# Fitting a nanobody to a DUF3291 protein

A binder that meets a protein along a strand and its neighboring loops has two chemical tasks: supplying hydrogen-bond partners for polar groups that lose their water, and covering nonpolar side chains without crowding them. Here a nanobody faces such a site on a DUF3291 domain-containing protein from Hyellaceae. All structures and outcomes below are computed predictions, untested by experiment.

Target sequence: MIASTTKYTLKEIPAFLRFAILSLKSIYQAQNSNGLIAIKIRVRDFRTLTVWESMEDMKAFRNSQAHFKALQVSDRLGFNQTHTWHTEHIPNWSEAIARINEKLAGNSQT

Starting nanobody: DVQLVESGGGLVQPGGSLRLSCAASESIYDVYAMAWYRQGPGEQRELVAVIRVGGGSNYADSVKGRFTISRDNAKNMVYLLMSNLRPEDTAVYYCNRRGAHPWGQGTQVTVSS

Predicted structure:
């Protein structure tokens, strides 16, 4: 299984409503994507956790029209921090957050 | 962790029907894709049916048109309706989150005259 978690940070407060609308569209497409095992959303801190059967399935979603369009707009409104790893179990939020935080600490680039 | 308990197996004649049930210990609605697997004697566990998070379903070719996966979100239940059963459908059937641990004990289905 492949797990992917994302933390999004808004650059500007007025962008929040547009970010929310685009996020809902991307979530809806993910829910209907092939190979999705689990999707967890944490609105309070803009985190997403997805679990996929394969890397191929995850990449097909990431390259989908709705997700690609959401990424183009989200890069103008803020920035994403993403970590992807192989897993044998469905992670909880504590594990997912620990993994991305460890990656960011080890790769403090910029 | 989500605990999953399978039930509804039994002995049935060829051409018969069974409905398997899977009880989840907590809400699975809109979070997990759910699947049924089966394992025959001396065989590897094989995927039988999947219901996606968004509600679409996929089936193994060997059961397509005969089996139907569904779920009841209010009851945290997943079902497998098996119709036109054949001796080769004899197996232990498992409900699972698409290969993720933990696995349940399964429910035995035996198709014999």

Numbering runs sequentially along each chain and follows no antibody scheme. Each trial makes one substitution in the running best, which begins as the starting nanobody.

## Trial 1: Y32I

The binder's Tyr32, in CDR1, rests against the target's Ala38, Lys40 and Ile90. True or false: Y32I is predicted to weaken binding?

True, and the starting design remains the running best. The variant has no reliable placement on the target. Isoleucine probably cannot cover the same surface as a broad aromatic ring.

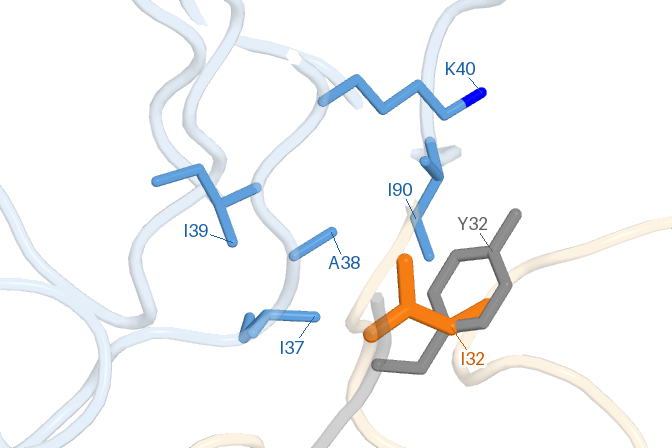
Y32I near the target's Ala38, Lys40 and Ile90, with the old side chain gray, the new one orange and target residues blue. Only one of the repeated predictions is pictured each time, with dashes for its possible hydrogen bonds; a bond that most other predictions lack is treated as absent in the text.

## Trial 2: V53I

The binder's Val53, in CDR2, touches the target's Gln31, Leu36 and Ile39. Will the target be bound less tightly after V53I?

Yes, less tightly, by prediction, so valine stays. The position of the variant is uncertain, leaving no contacts to interpret. An extra methylene group may be hard to accommodate in this design's fit.

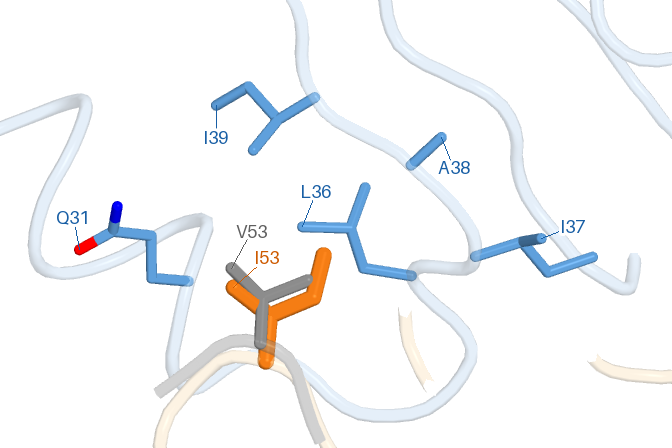
V53I with the target's Gln31, Leu36 and Ile39.

## Trial 3: A33L

The binder's Ala33, in CDR1, lies against the target's Ile37, and their backbones share a hydrogen bond. Does A33L deserve priority when choosing which binders to make?

No; predicted binding falls, and alanine is kept. No dependable complex emerges. Where backbones approach this closely, the bulkier leucine may push them apart.

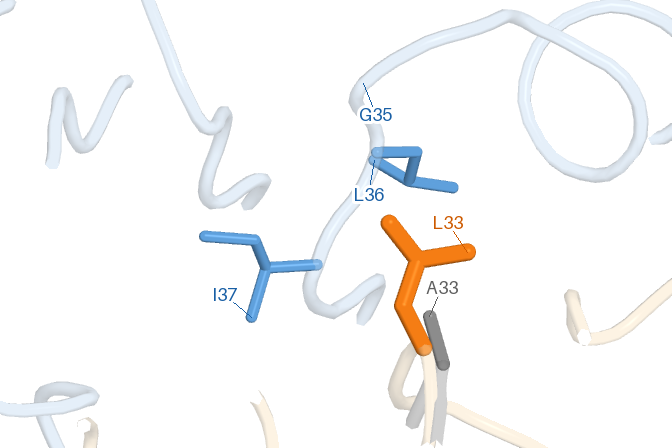
A33L, laid onto the earlier design's pose, beside the target's Gly35, Leu36 and Ile37.

## Trial 4: V53Q

V53Q puts an amide where the binder's Val53 meets the target's Gln31, Leu36 and Ile39. Is it predicted to strengthen or weaken binding?

It is predicted to weaken it and is set aside. Again the binder's placement is unresolved. A longer, polar side chain plausibly suits the nonpolar Leu36 and Ile39 poorly.

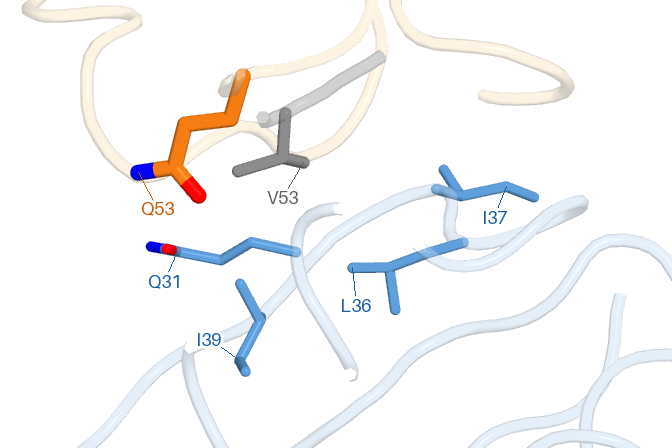
V53Q, laid onto the earlier design's pose, near the target's Gln31, Leu36 and Ile39.

## Trial 5: R52Y

The binder's Arg52, in CDR2, only grazes the target's Gln31, Asn32 and Ser33. What is the expected outcome of R52Y relative to the running best?

Predicted binding improves, and R52Y becomes the running best. Tyr52 lies against the target's Gly35, Leu36, Ile37 and Glu53 and hydrogen-bonds to Glu53. The ring probably helps by covering nonpolar surface while offering its hydroxyl to the acid.

The whole binder also shifts. Its Asp30 gains a hydrogen bond involving backbone with the target's Gln31, its Val31 reaches Ile39, and its Val53 pairs backbones with Leu36. In CDR3, Arg97 loses the target's Ile90, and Ala100 draws back from Met1 and Ile90.

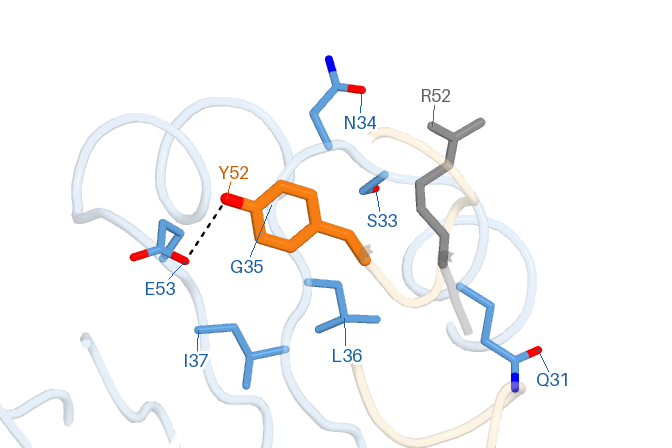
R52Y with the target's Gln31, Ser33, Gly35, Leu36, Ile37 and Glu53.

## Trial 6: G54P

The binder's Gly54, in CDR2, forms a backbone-to-backbone hydrogen bond with the target's Gln31. True or false: G54P makes a weaker binder in the prediction?

True, by a wide margin, so the R52Y design stands. The variant finds no convincing arrangement on the target. Proline lacks a backbone amide hydrogen and restricts the loop's shape, and either could disrupt this contact.

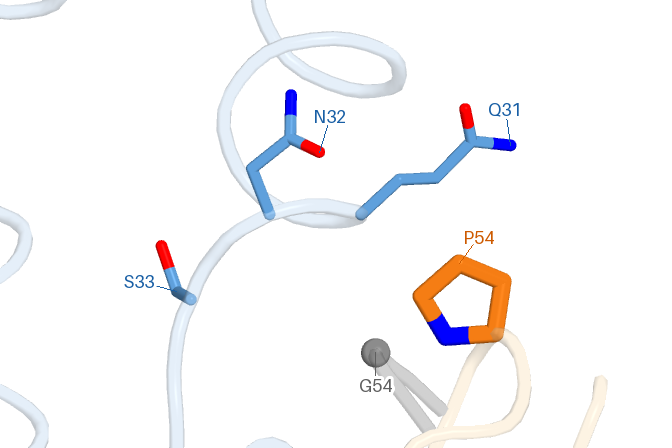
G54P beside the target's Gln31, Asn32 and Ser33.

## Trial 7: G54N

G54N adds a short amide side chain to the binder's Gly54, whose backbone bonds to the target's Gln31. Is the target expected to be bound less tightly?

No, more tightly, and R52Y+G54N is the new running best. In place of the Gln31 bond, Asn54 touches the target's Asn32 and Ser33 and hydrogen-bonds to Asn34 and the Ser33 backbone. An amide that both donates and accepts hydrogen bonds seems well matched to this polar stretch. Elsewhere, the binder's Gly99 gains a backbone pairing with the target's Ile90, while Tyr52 loses contact with Leu36.

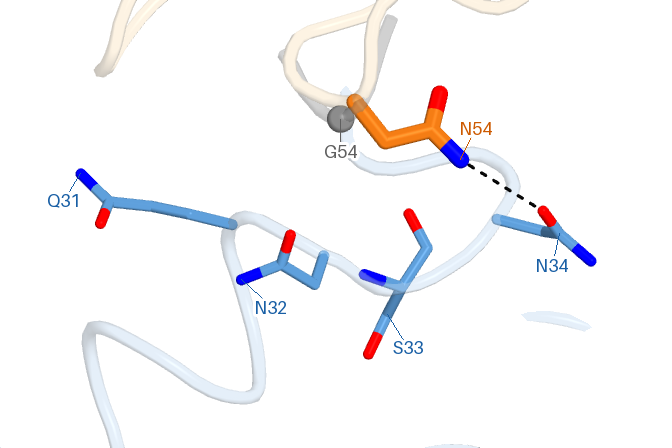
G54N with the target's Gln31, Asn32, Ser33 and Asn34.

## Trial 8: N54K

The binder's Asn54 touches the target's Asn32 and Ser33 and bonds to Ser33 and Asn34. Should N54K move up the queue of binders to make?

No; predicted binding drops sharply, and asparagine stays. Lys54 touches all three target residues and still bonds to Asn34, but the bond to the Ser33 backbone disappears, as does the pairing of the binder's Val53 with the target's Leu36. Lysine is probably too long to preserve that geometry.

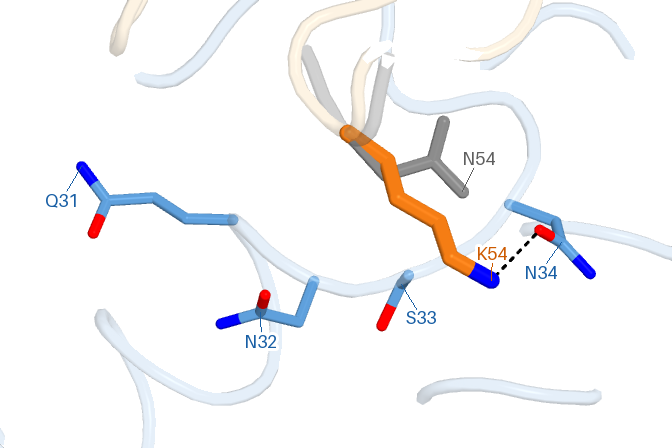
N54K with the target's Asn32, Ser33 and Asn34.

## Trial 9: Y32I

In R52Y+G54N, the binder's Tyr32 still spans the target's Ala38, Lys40 and Ile90. Does Y32I strengthen or weaken predicted binding in this setting?

It weakens it greatly and is dropped. Ile32 retains only Ile90, and the binder's Gly99 loses its backbone bond to that target residue. The tyrosine thus appears to bridge the strand and the Ile90 loop while helping to position CDR3.

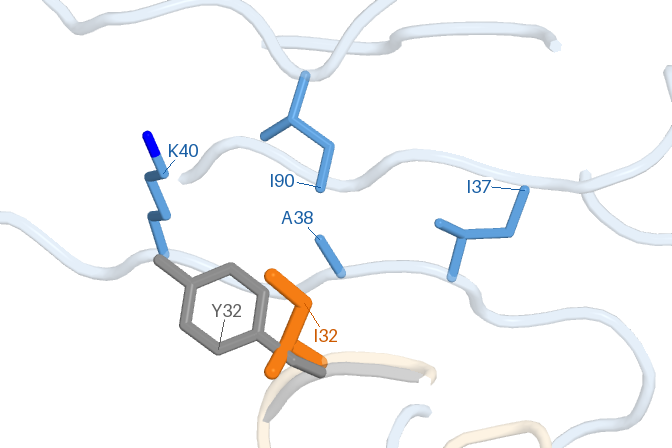
Y32I with the target's Ala38, Lys40 and Ile90.

## Trial 10: Y32V

Y32V puts a small branched side chain where the binder's Tyr32 covers the target's Ala38, Lys40 and Ile90. How is it expected to compare with the running best?

Predicted binding is severely impaired, so tyrosine remains. Val32 makes only glancing contact with the target's Ile37, Ala38 and Ile90, and the binder's Gly99 again loses its bond to Ile90. Nonpolar character without reach seems insufficient.

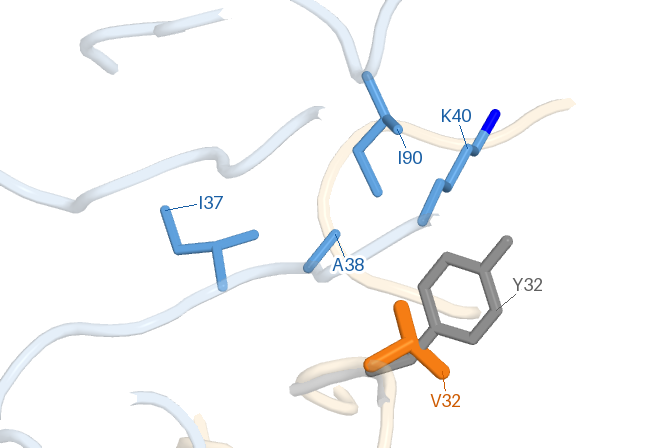
Y32V with the target's Ile37, Ala38, Lys40 and Ile90.

## Trial 11: Y52R

The binder's Tyr52 contacts the target's Gly35, Ile37 and Glu53, hydrogen-bonding to the last. True or false: restoring arginine with Y52R lowers predicted affinity?

True, and steeply; Tyr52 is retained. Even with Asn54 present, the complex cannot be modelled with confidence. Arginine could in principle pair with Glu53, so the result suggests that the ring's shape matters more here than a complementary charge.

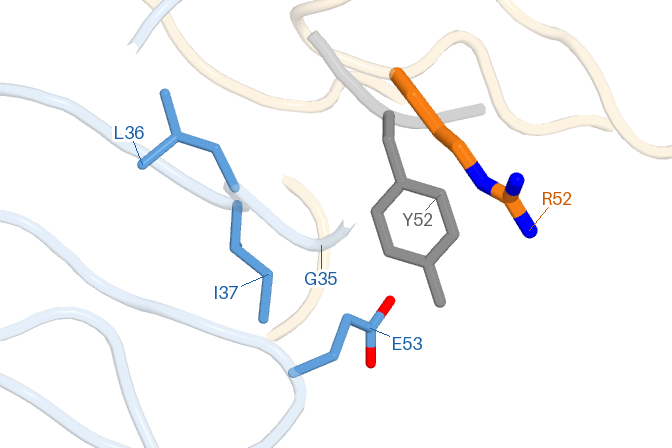
Y52R near the target's Gly35, Ile37 and Glu53.

## Trial 12: A100L

The binder's Ala100, in CDR3, now just brushes the target's Ile90. Will A100L loosen the hold on the target?

No, predicted binding is about equally tight, and the running best keeps alanine. Leu100 does settle against Ile90, but the binder's Tyr32 loses contact with the target's Lys40. The gain and loss may cancel.

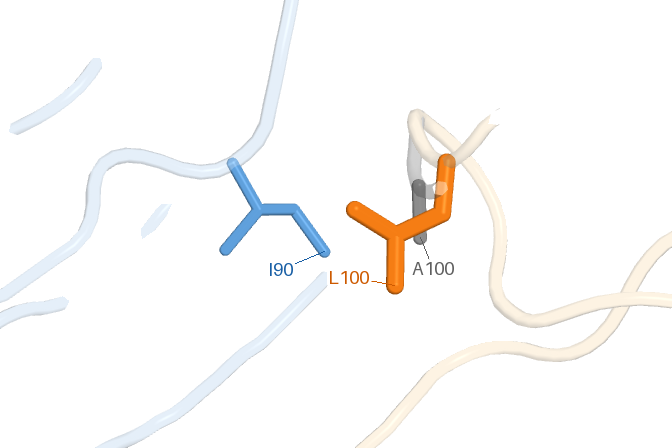
A100L beside the target's Ile90.

## Trial 13: V31F

The binder's Val31, in CDR1, touches the target's Ile39 and shares a backbone hydrogen bond with it. Is V31F worth prioritizing?

Yes; predicted binding rises, making R52Y+G54N+V31F the running best. Phe31 has the same partner and the same backbone bond, so the contacts alone do not explain the gain. The larger ring may cover Ile39 more fully.

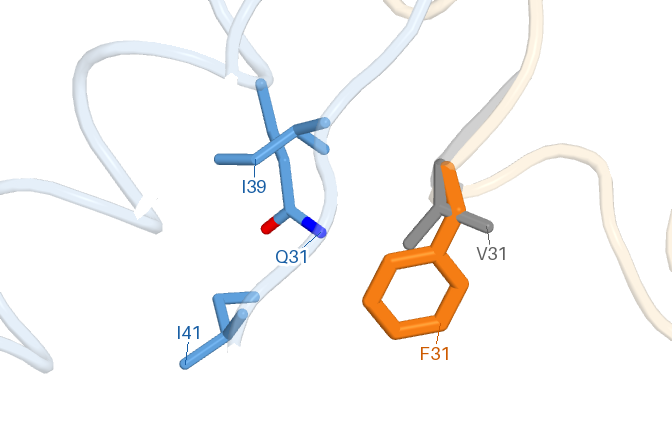
V31F with the target's Gln31, Ile39 and Ile41.

## Trial 14: Y32R

Y32R introduces a positive charge where the binder's Tyr32 meets the target's Ala38, Lys40 and Ile90. Is the variant predicted to bind more strongly or more weakly?

Far more weakly, and it is not carried forward. No trustworthy binding position is found. Like isoleucine and valine, arginine lacks the aromatic ring, and its charge may also be unwelcome beside Lys40.

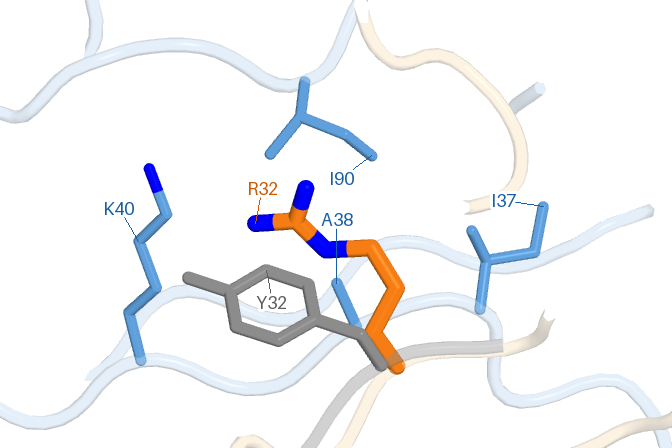
Y32R near the target's Ala38, Lys40 and Ile90.

## Trial 15: G99I

The binder's Gly99, in CDR3, pairs its backbone with that of the target's Ile90. What outcome is expected for G99I against the running best?

Predicted binding is impaired, so glycine stays. Ile99 touches the target's Met1 and His89 but gives up the bond to Ile90. A branched side chain probably hinders the close approach or backbone shape that glycine allows.

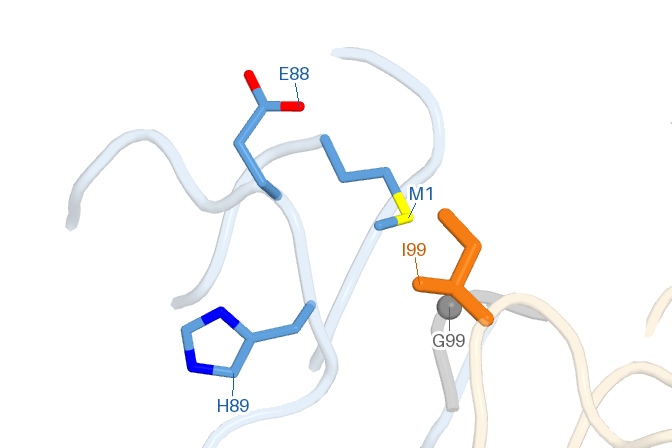
G99I with the target's Met1, Glu88 and His89.

## Trial 16: V53I

The binder's Val53 now touches the target's Gln31 and Leu36 and pairs backbones with Leu36. True or false: V53I weakens predicted binding in this design?

False; it hardly shifts, and the running best is unchanged. Ile53 keeps both neighbors and adds the target's Ala38, but lacks the backbone bond, perhaps an even trade. The same substitution is unfavorable in the starting design, so its effect appears to depend on the surrounding fit.

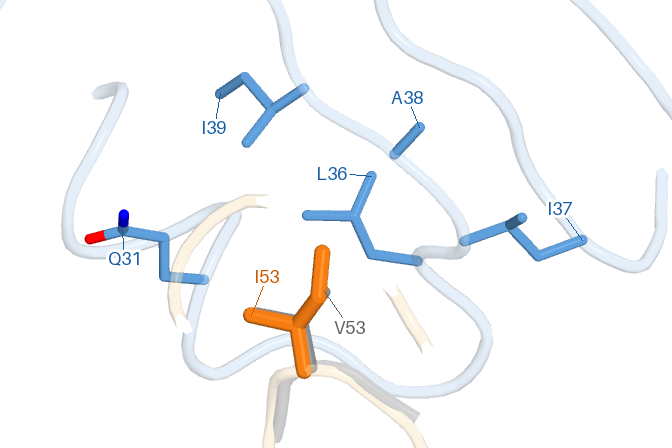
V53I with the target's Gln31, Leu36 and Ala38.

## What this target wants from a binder

The best design overall is R52Y+G54N+V31F. Its interface is modelled with confidence, and it is predicted to bind far better than the starting nanobody.

Final sequence: DVQLVESGGGLVQPGGSLRLSCAASESIYDFYAMAWYRQGPGEQRELVAVIYVNGGSNYADSVKGRFTISRDNAKNMVYLLMSNLRPEDTAVYYCNRRGAHPWGQGTQVTVSS

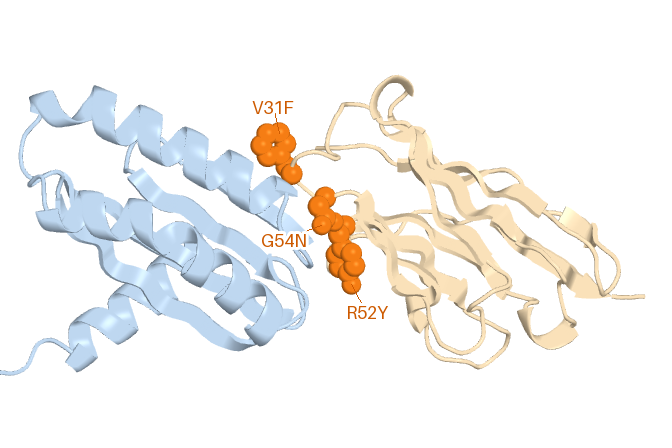
The final complex, with the target pale blue, the binder pale orange and the side chains changed by R52Y+G54N+V31F as orange spheres.

The predictions favor an interface built on backbone hydrogen bonds, joining the binder's Phe31, Ala33, Val53 and Gly99 to the target's Ile39, Ile37, Leu36 and Ile90, respectively. They favor aromatic side chains around these bonds: phenylalanine at binder position 31 against Ile39, tyrosine at 32 across Ala38, Lys40 and Ile90, and tyrosine at 52 over Gly35 and Ile37, bonding to Glu53. At binder position 54, the short amide of asparagine suits the target's polar stretch from Asn32 to Asn34. The binder's Arg98 also touches Met1 and Ile37 and forms a salt bridge with Glu53, though no trial tests its contribution.

The predictions favor keeping binder positions 33 and 99 small and position 53 compact and nonpolar, while leucine at 100 brings no clear benefit. They argue against removing the ring at 32 or 52, placing glutamine at 53 or proline or lysine at 54, and trading a backbone hydrogen bond for extra side-chain contact.